The target is the antitoxin HigA-1 from Corynebacterium: MSNSLTTTDTNNHADTEITPAPHPGEILALEFLEPMNLTQYRLAQDIGVAESQISKLIHGKISLTAPLAVRLAAYFGNSAEFWSGIQQSYDLFHARLTIDVSNIPTRKIA

The starting binder is a 67-residue minibinder: MNFKDLSPEELERRRERARETLSENPDPEGILEFLEEAWEAREEILAEPGVSEAEAQERMDEWRRSR

Structure prediction before any mutation:
Amino acid sequence: MSNSLTTTDTNNHADTEITPAPHPGEILALEFLEPMNLTQYRLAQDIGVAESQISKLIHGKISLTAPLAVRLAAYFGNSAEFWSGIQQSYDLFHARLTIDVSNIPTRKIA
Amino acid sequence: MNFKDLSPEELERRRERARETLSENPDPEGILEFLEEAWEAREEILAEPGVSEAEAQERMDEWRRSR
């Protein structure tokens, strides 16, 4: 059993049973670039973006935007929705961990 | 995130999570099978002694072009 608990900034998490949604840059680096032995520089050149944008994406410093999702999908032969869906899952997972909604009232209209 | 600084155990755990994420998405274009073939080809190249990163990149480029 590879379950181990690690402390983050506020709470303990069960790393292996509660699997966080990975950043799309991590998916790009680990499952696309690495097996193809494709560098960030080569990818950036081939899809027409700055290498720094690819580097920031892979390091999780920027979000994967819809324009970038379209470029990646054209390059890899999959859908832009694949890439944007990963970004959406990442955003929602982390928003649910960080946003305190306990003081937000639920209002019904009428 | 700098994946080259991760321990082999941490890197493998992240790869496993990444593969789970991929498998949860529709794949009508067959990208997952292509990526698995790419992993196998890369492993074969890197199993050869003395292969540099630049040489591995060139050989993977040729592998992709031959497809």

The site is mostly helical. It centers on the target's stretch from E26 to M36, where acidic and hydrophobic side chains mingle, and takes in nearby loops and target F82. The binder meets it with three helices and its N-terminal loop. All structures and outcomes here come from computer prediction, and none has been confirmed by experiment.

Each step alters the incumbent, the best design so far. Residues belong to the binder unless marked as the target's.

## Step 1: Positions 1 and 18

What happens with M1→V and A18→L together? The variant is a poorer predicted binder, and the starting design stays. M1, in the opening loop, makes a backbone hydrogen bond to target H59, while A18 in helix 1 rests against target E31. The variant has no reliable modelled placement, so neither change can be singled out.

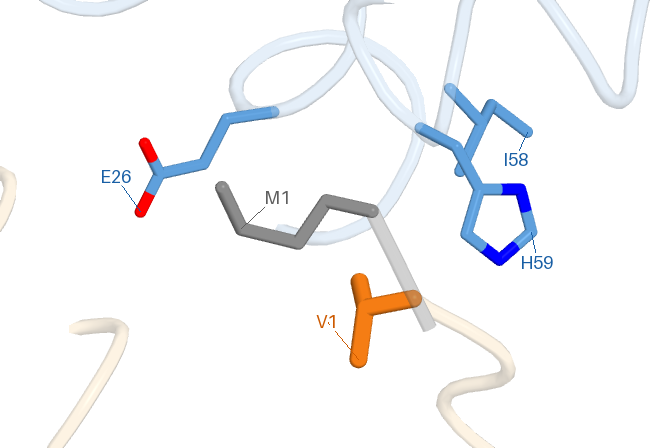
M1→V near target E26, I58 and H59, with the old side chain gray, the new one orange and target residues blue. Only one of the repeated predictions is pictured each time, with dashes for its possible hydrogen bonds; the description keeps to bonds found in a majority of the models.

## Step 2: Positions 3 and 35

How do F3→V and L35→E fare? They are expected to reduce affinity, and both are dropped. The F3 ring lies against target E26, A29, L30 and I58, and L35 in helix 2 meets target F32. No trustworthy arrangement emerges for the variant. Shrinking one hydrophobic side chain and putting a charge in place of another could each be costly.

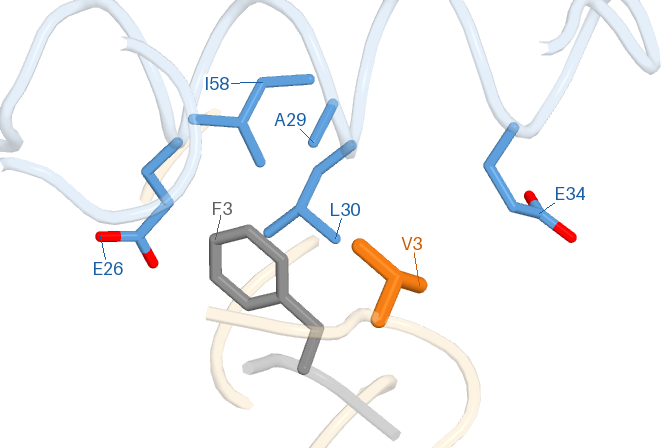
F3→V beside target E26, A29, L30 and I58.

## Step 3: Positions 15, 17 and 35

What about R15→Y, R17→K and L35→V? The model finds this variant less likely to bind and cannot place it with certainty. In the incumbent, which stays, R15 in helix 1 forms a salt bridge with target E34, and R17 hydrogen-bonds to the backbone of target P20. Tyrosine lacks the charge, lysine has fewer hydrogen-bond donors, and valine may not reach target F32. Any of these might matter.

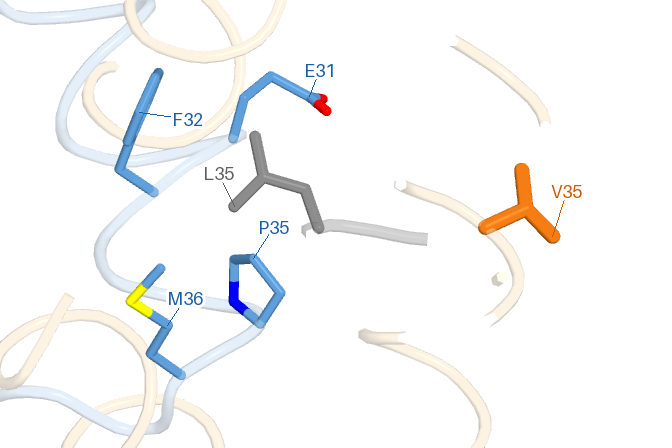
L35→V laid onto the earlier design's pose, near target E31, F32, P35 and M36.

## Step 4: Positions 35, 57 and 64

Where do L35→I, Q57→E and R64→W lead? The modelled interface improves, and all three enter the incumbent. In helix 3, R64 hydrogen-bonds to the backbone of target M36 but sits near the like charge of target R42. W64 instead nestles against target M36, Y75 and F76. I35 contacts target E31 in place of F32, E57 remains peripheral, and the binder's R42 loses its salt bridge to target E34. Trading repulsion for aromatic packing is a plausible benefit, though the credit belongs to the group.

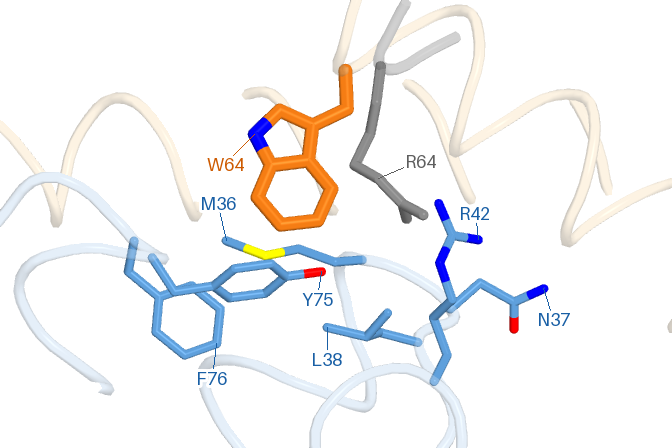
R64→W among target M36, R42, Y75 and F76.

## Step 5: Position 35

What does I35→D do alone? It is predicted to diminish binding sharply, so isoleucine stays. I35 leans on target E31, whereas the aspartate variant finds no dependable fit. An acid beside a glutamate and a hydrophobic patch is probably unwelcome, which may also bear on L35→E in step 2.

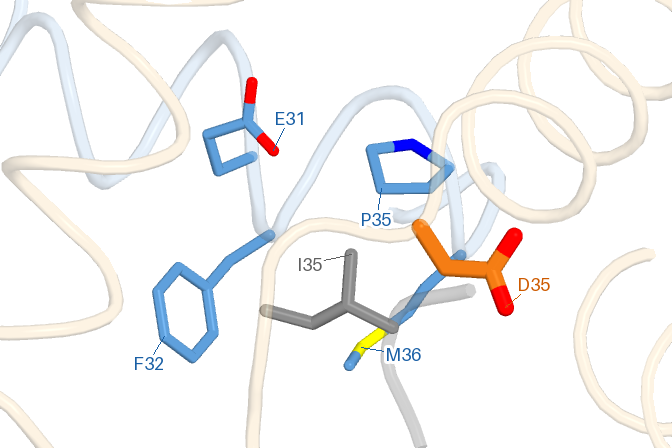
I35→D laid onto the earlier design's pose, near target E31 and F32.

## Step 6: Positions 38 and 60

How does the design respond to A38→D with M60→I? It becomes a much poorer predicted binder, with an uncertain placement, and neither change is kept. A38 in helix 2 sits against target P35, and M60 in helix 3 lies along target M36 and N37. Aspartate may bury a charge against the proline ring, or branched isoleucine may fit less well than flexible methionine.

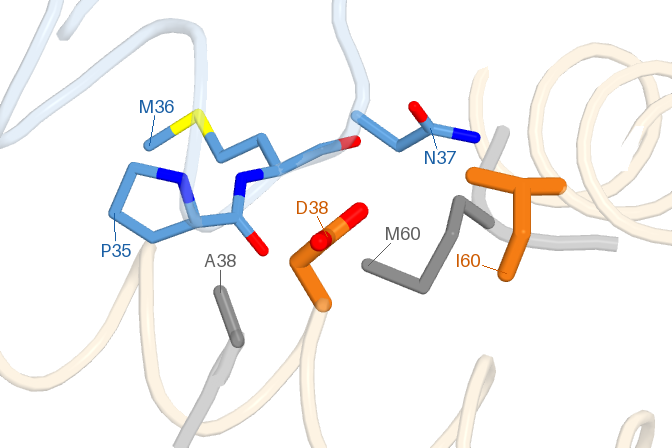
A38→D and M60→I around target P35, M36 and N37.

## Step 7: Positions 1 and 22

What comes of pairing M1→V with L22→I? The pair is expected to enhance affinity and is carried forward. V1 only grazes target H59, while I22 in helix 1 keeps leucine's partners, target I27, E31 and F82. Elsewhere, T21 and N25 reach target I86, R17 regains its hydrogen bond to target P20, and A18 eases away from target E31. Helix 1 may be settling differently, but neither change is isolated.

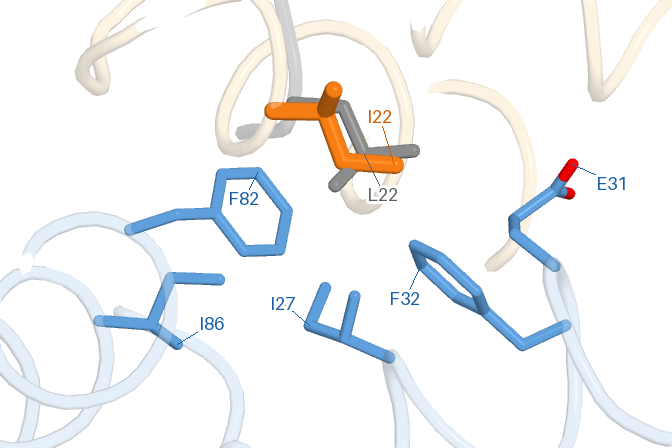
L22→I among target I27, E31, F82 and I86.

## Step 8: Positions 21, 24 and 42

What is the effect of T21→V, E24→Q and R42→K? Predicted binding is about the same, and the incumbent stands. In helix 1, V21 touches target P22, I27 and I86 just as threonine does, and neither residue at 24 has a lasting contact. K42 in helix 2 matches arginine's salt bridge and backbone hydrogen bond to target E34, both present in the incumbent, and adds target N37. Polar contacts from N25, W39 and E57 lapse, perhaps offsetting that gain.

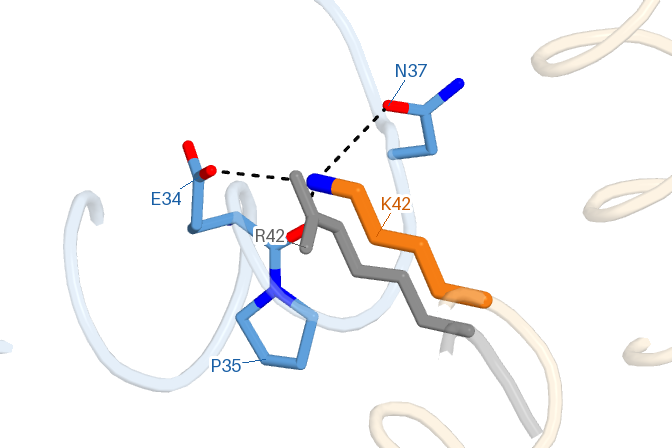
R42→K beside target E34, P35 and N37.

## Step 9: Position 18

What does A18→L do by itself? The variant is far less likely to bind, by the model, and alanine stays. A18 only brushes target I27 and E31, yet leucine leaves the binder without a credible placement. The gap probably has room only for a small side chain. That could also explain step 1, whose other change is now in the incumbent.

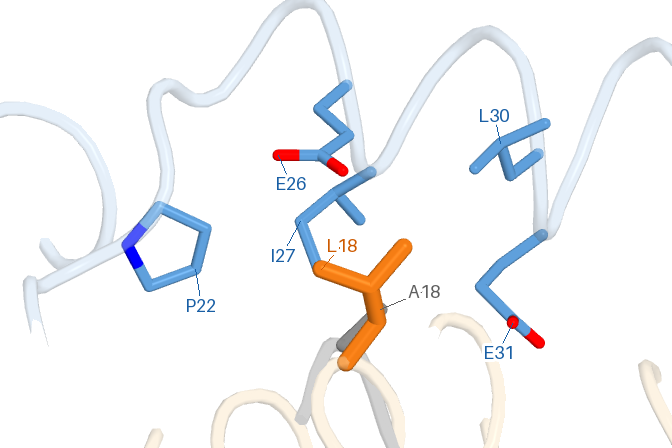
A18→L near target I27, L30 and E31.

## Step 10: Positions 11 and 57

How do L11→F and E57→K play out? The modelled interface deteriorates, and both are set aside. F11 in helix 1 meets target L30 more fully than leucine, and K57 contacts target N37. However, the salt bridge from E57 to target R42 disappears, R15 takes over from R19 in pairing with target E31, and W64 leaves target Y75. Reversing a charge near target R42 may contribute, though the changes are not separated.

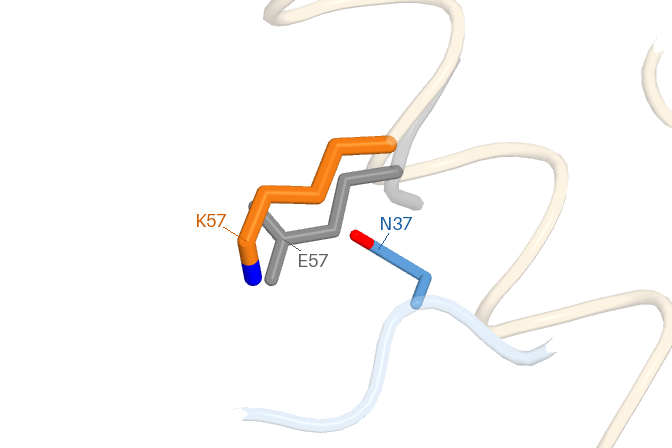
E57→K near target N37, with the old binder laid onto the new pose.

## Step 11: Position 19

What follows from R19→F? It is expected to reduce affinity, so arginine remains. R19 in helix 1 lies along target E31 and forms a salt bridge with it, while phenylalanine hardly reaches it. Contacts with target T19, F82 and I86 also slip. The likely lesson is that this glutamate is better met by a positive charge than by a ring.

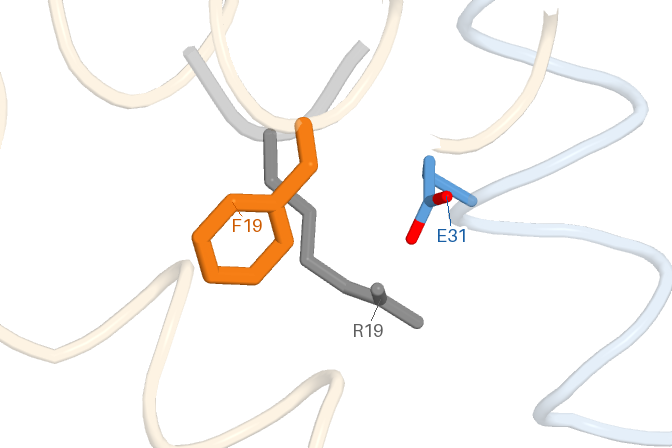
R19→F beside target E31.

## Step 12: Position 26

And P26→S, in the loop before helix 2? The result is a poorer predicted binder, and proline is retained. P26 rests on target E81, whereas serine holds no stable contact, and neighboring N25 loses its hydrogen bond to target I86. Proline probably supplies both a packing surface and a firm loop shape.

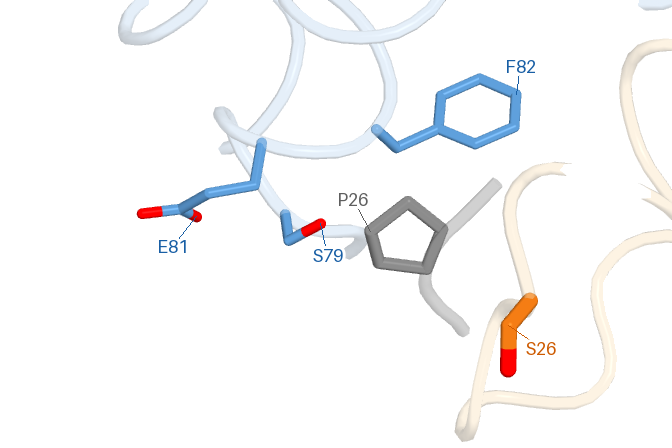
P26→S near target S79, E81 and F82.

## Step 13: Positions 3 and 42

What do F3→Y and R42→K bring? Expected affinity is essentially level, and neither is adopted. Y3 keeps the ring against target E26, A29 and L30, and also touches target I58 and hydrogen-bonds to its backbone. K42 again preserves the pairing with target E34. Both changes conserve the original chemistry, and the added hydrogen bond yields no clear net gain.

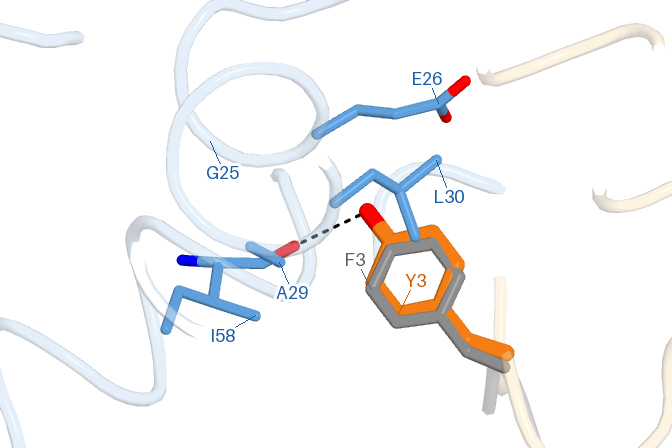
F3→Y among target E26, A29, L30 and I58.

## Step 14: Position 15

What does R15→D do? It is predicted to diminish binding severely, and the incumbent is unchanged. R15 lies over target L30 and pairs with target E34, while the aspartate variant has no well-defined fit. A short acid probably loses that packing and repels target E31 and E34. Tyrosine in step 3 also removes this positive charge.

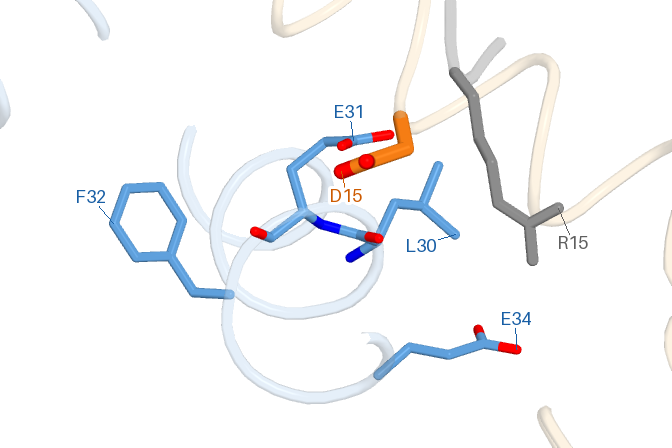
R15→D laid onto the earlier design's pose, near target L30, E31 and E34.

## Step 15: Position 3

How does F3→K compare? The model makes binding much less likely and cannot settle on a placement, so F3 stays. Lysine could in principle pair with target E26, but it has no broad face for covering target A29 and L30. Taken with valine and tyrosine earlier, this suggests a preference for an aromatic ring.

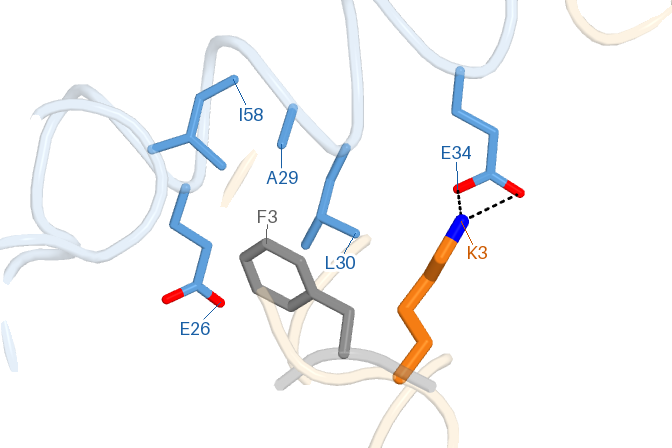
F3→K beside target E26, A29 and L30.

## Step 16: Position 28

What happens with P28→G, at the start of helix 2? The variant is a far better predicted binder and becomes the incumbent. Neither residue has a persistent target contact. R15 gains a hydrogen bond to the backbone of target L30, while polar contacts from N25, W39 and E57 are lost. These contacts do not explain so large a gain. Glycine may let the binder's backbone adopt a more suitable shape.

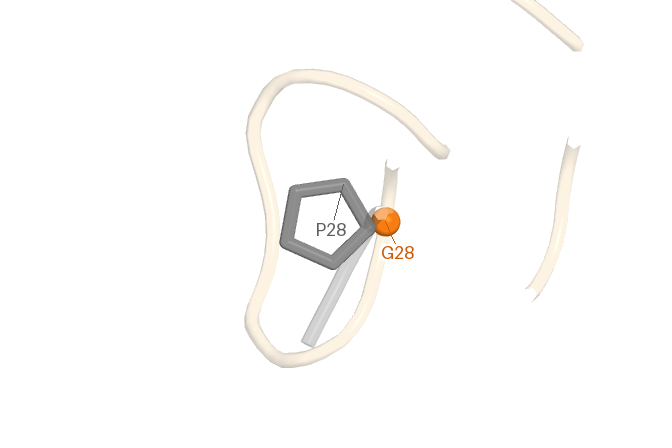
P28→G, with no target residue close enough to be drawn.

## Step 17: Position 34

What results from F34→L? The modelled interface deteriorates, so phenylalanine is kept. F34 in helix 2 presses against target M36, which leucine scarcely touches, and P26 loses its contact with target F82. The larger ring seems necessary to span the gap to the methionine.

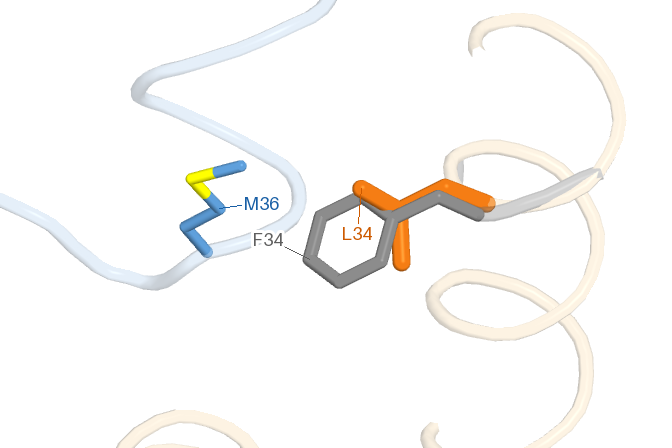
F34→L beside target M36.

## The resulting design

The best design overall, from step 16, is: VNFKDLSPEELERRRERARETISENPDGEGILEFIEEAWEAREEILAEPGVSEAEAEERMDEWWRSR

It carries M1→V, L22→I, P28→G, L35→I, Q57→E and R64→W. It is a far better predicted binder than the starting design, and its interface is modelled with confidence.

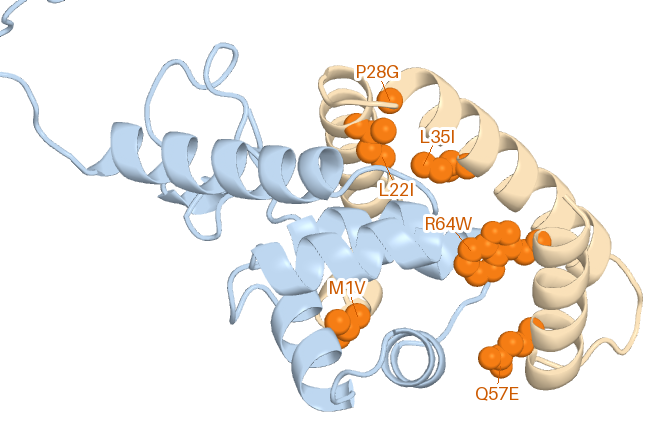
The final complex, with the target pale blue, the binder pale orange and side chains that differ from the start as orange spheres.

## What this target wants

The predictions favor aromatic rings at binder position 3, over target A29 and L30, and at 34, against target M36. Tryptophan at 64, beside target Y75 and F76, and isoleucine at 22 and 35 also suit the modelled interface, although each arrives alongside other changes.

Facing target E31 and E34, the predictions favor arginine at 15 and 19, while 42 appears to accept arginine or lysine. They also favor a small residue at 18, proline at 26 and glycine at 28, where the benefit seems indirect.

The changes to avoid are added bulk at 18, an acid at 15 or 35, and loss of the ring at 3 or 34. Evidence against an acid at 38 or a positive charge at 57 is weaker, because each is tested only in a pair.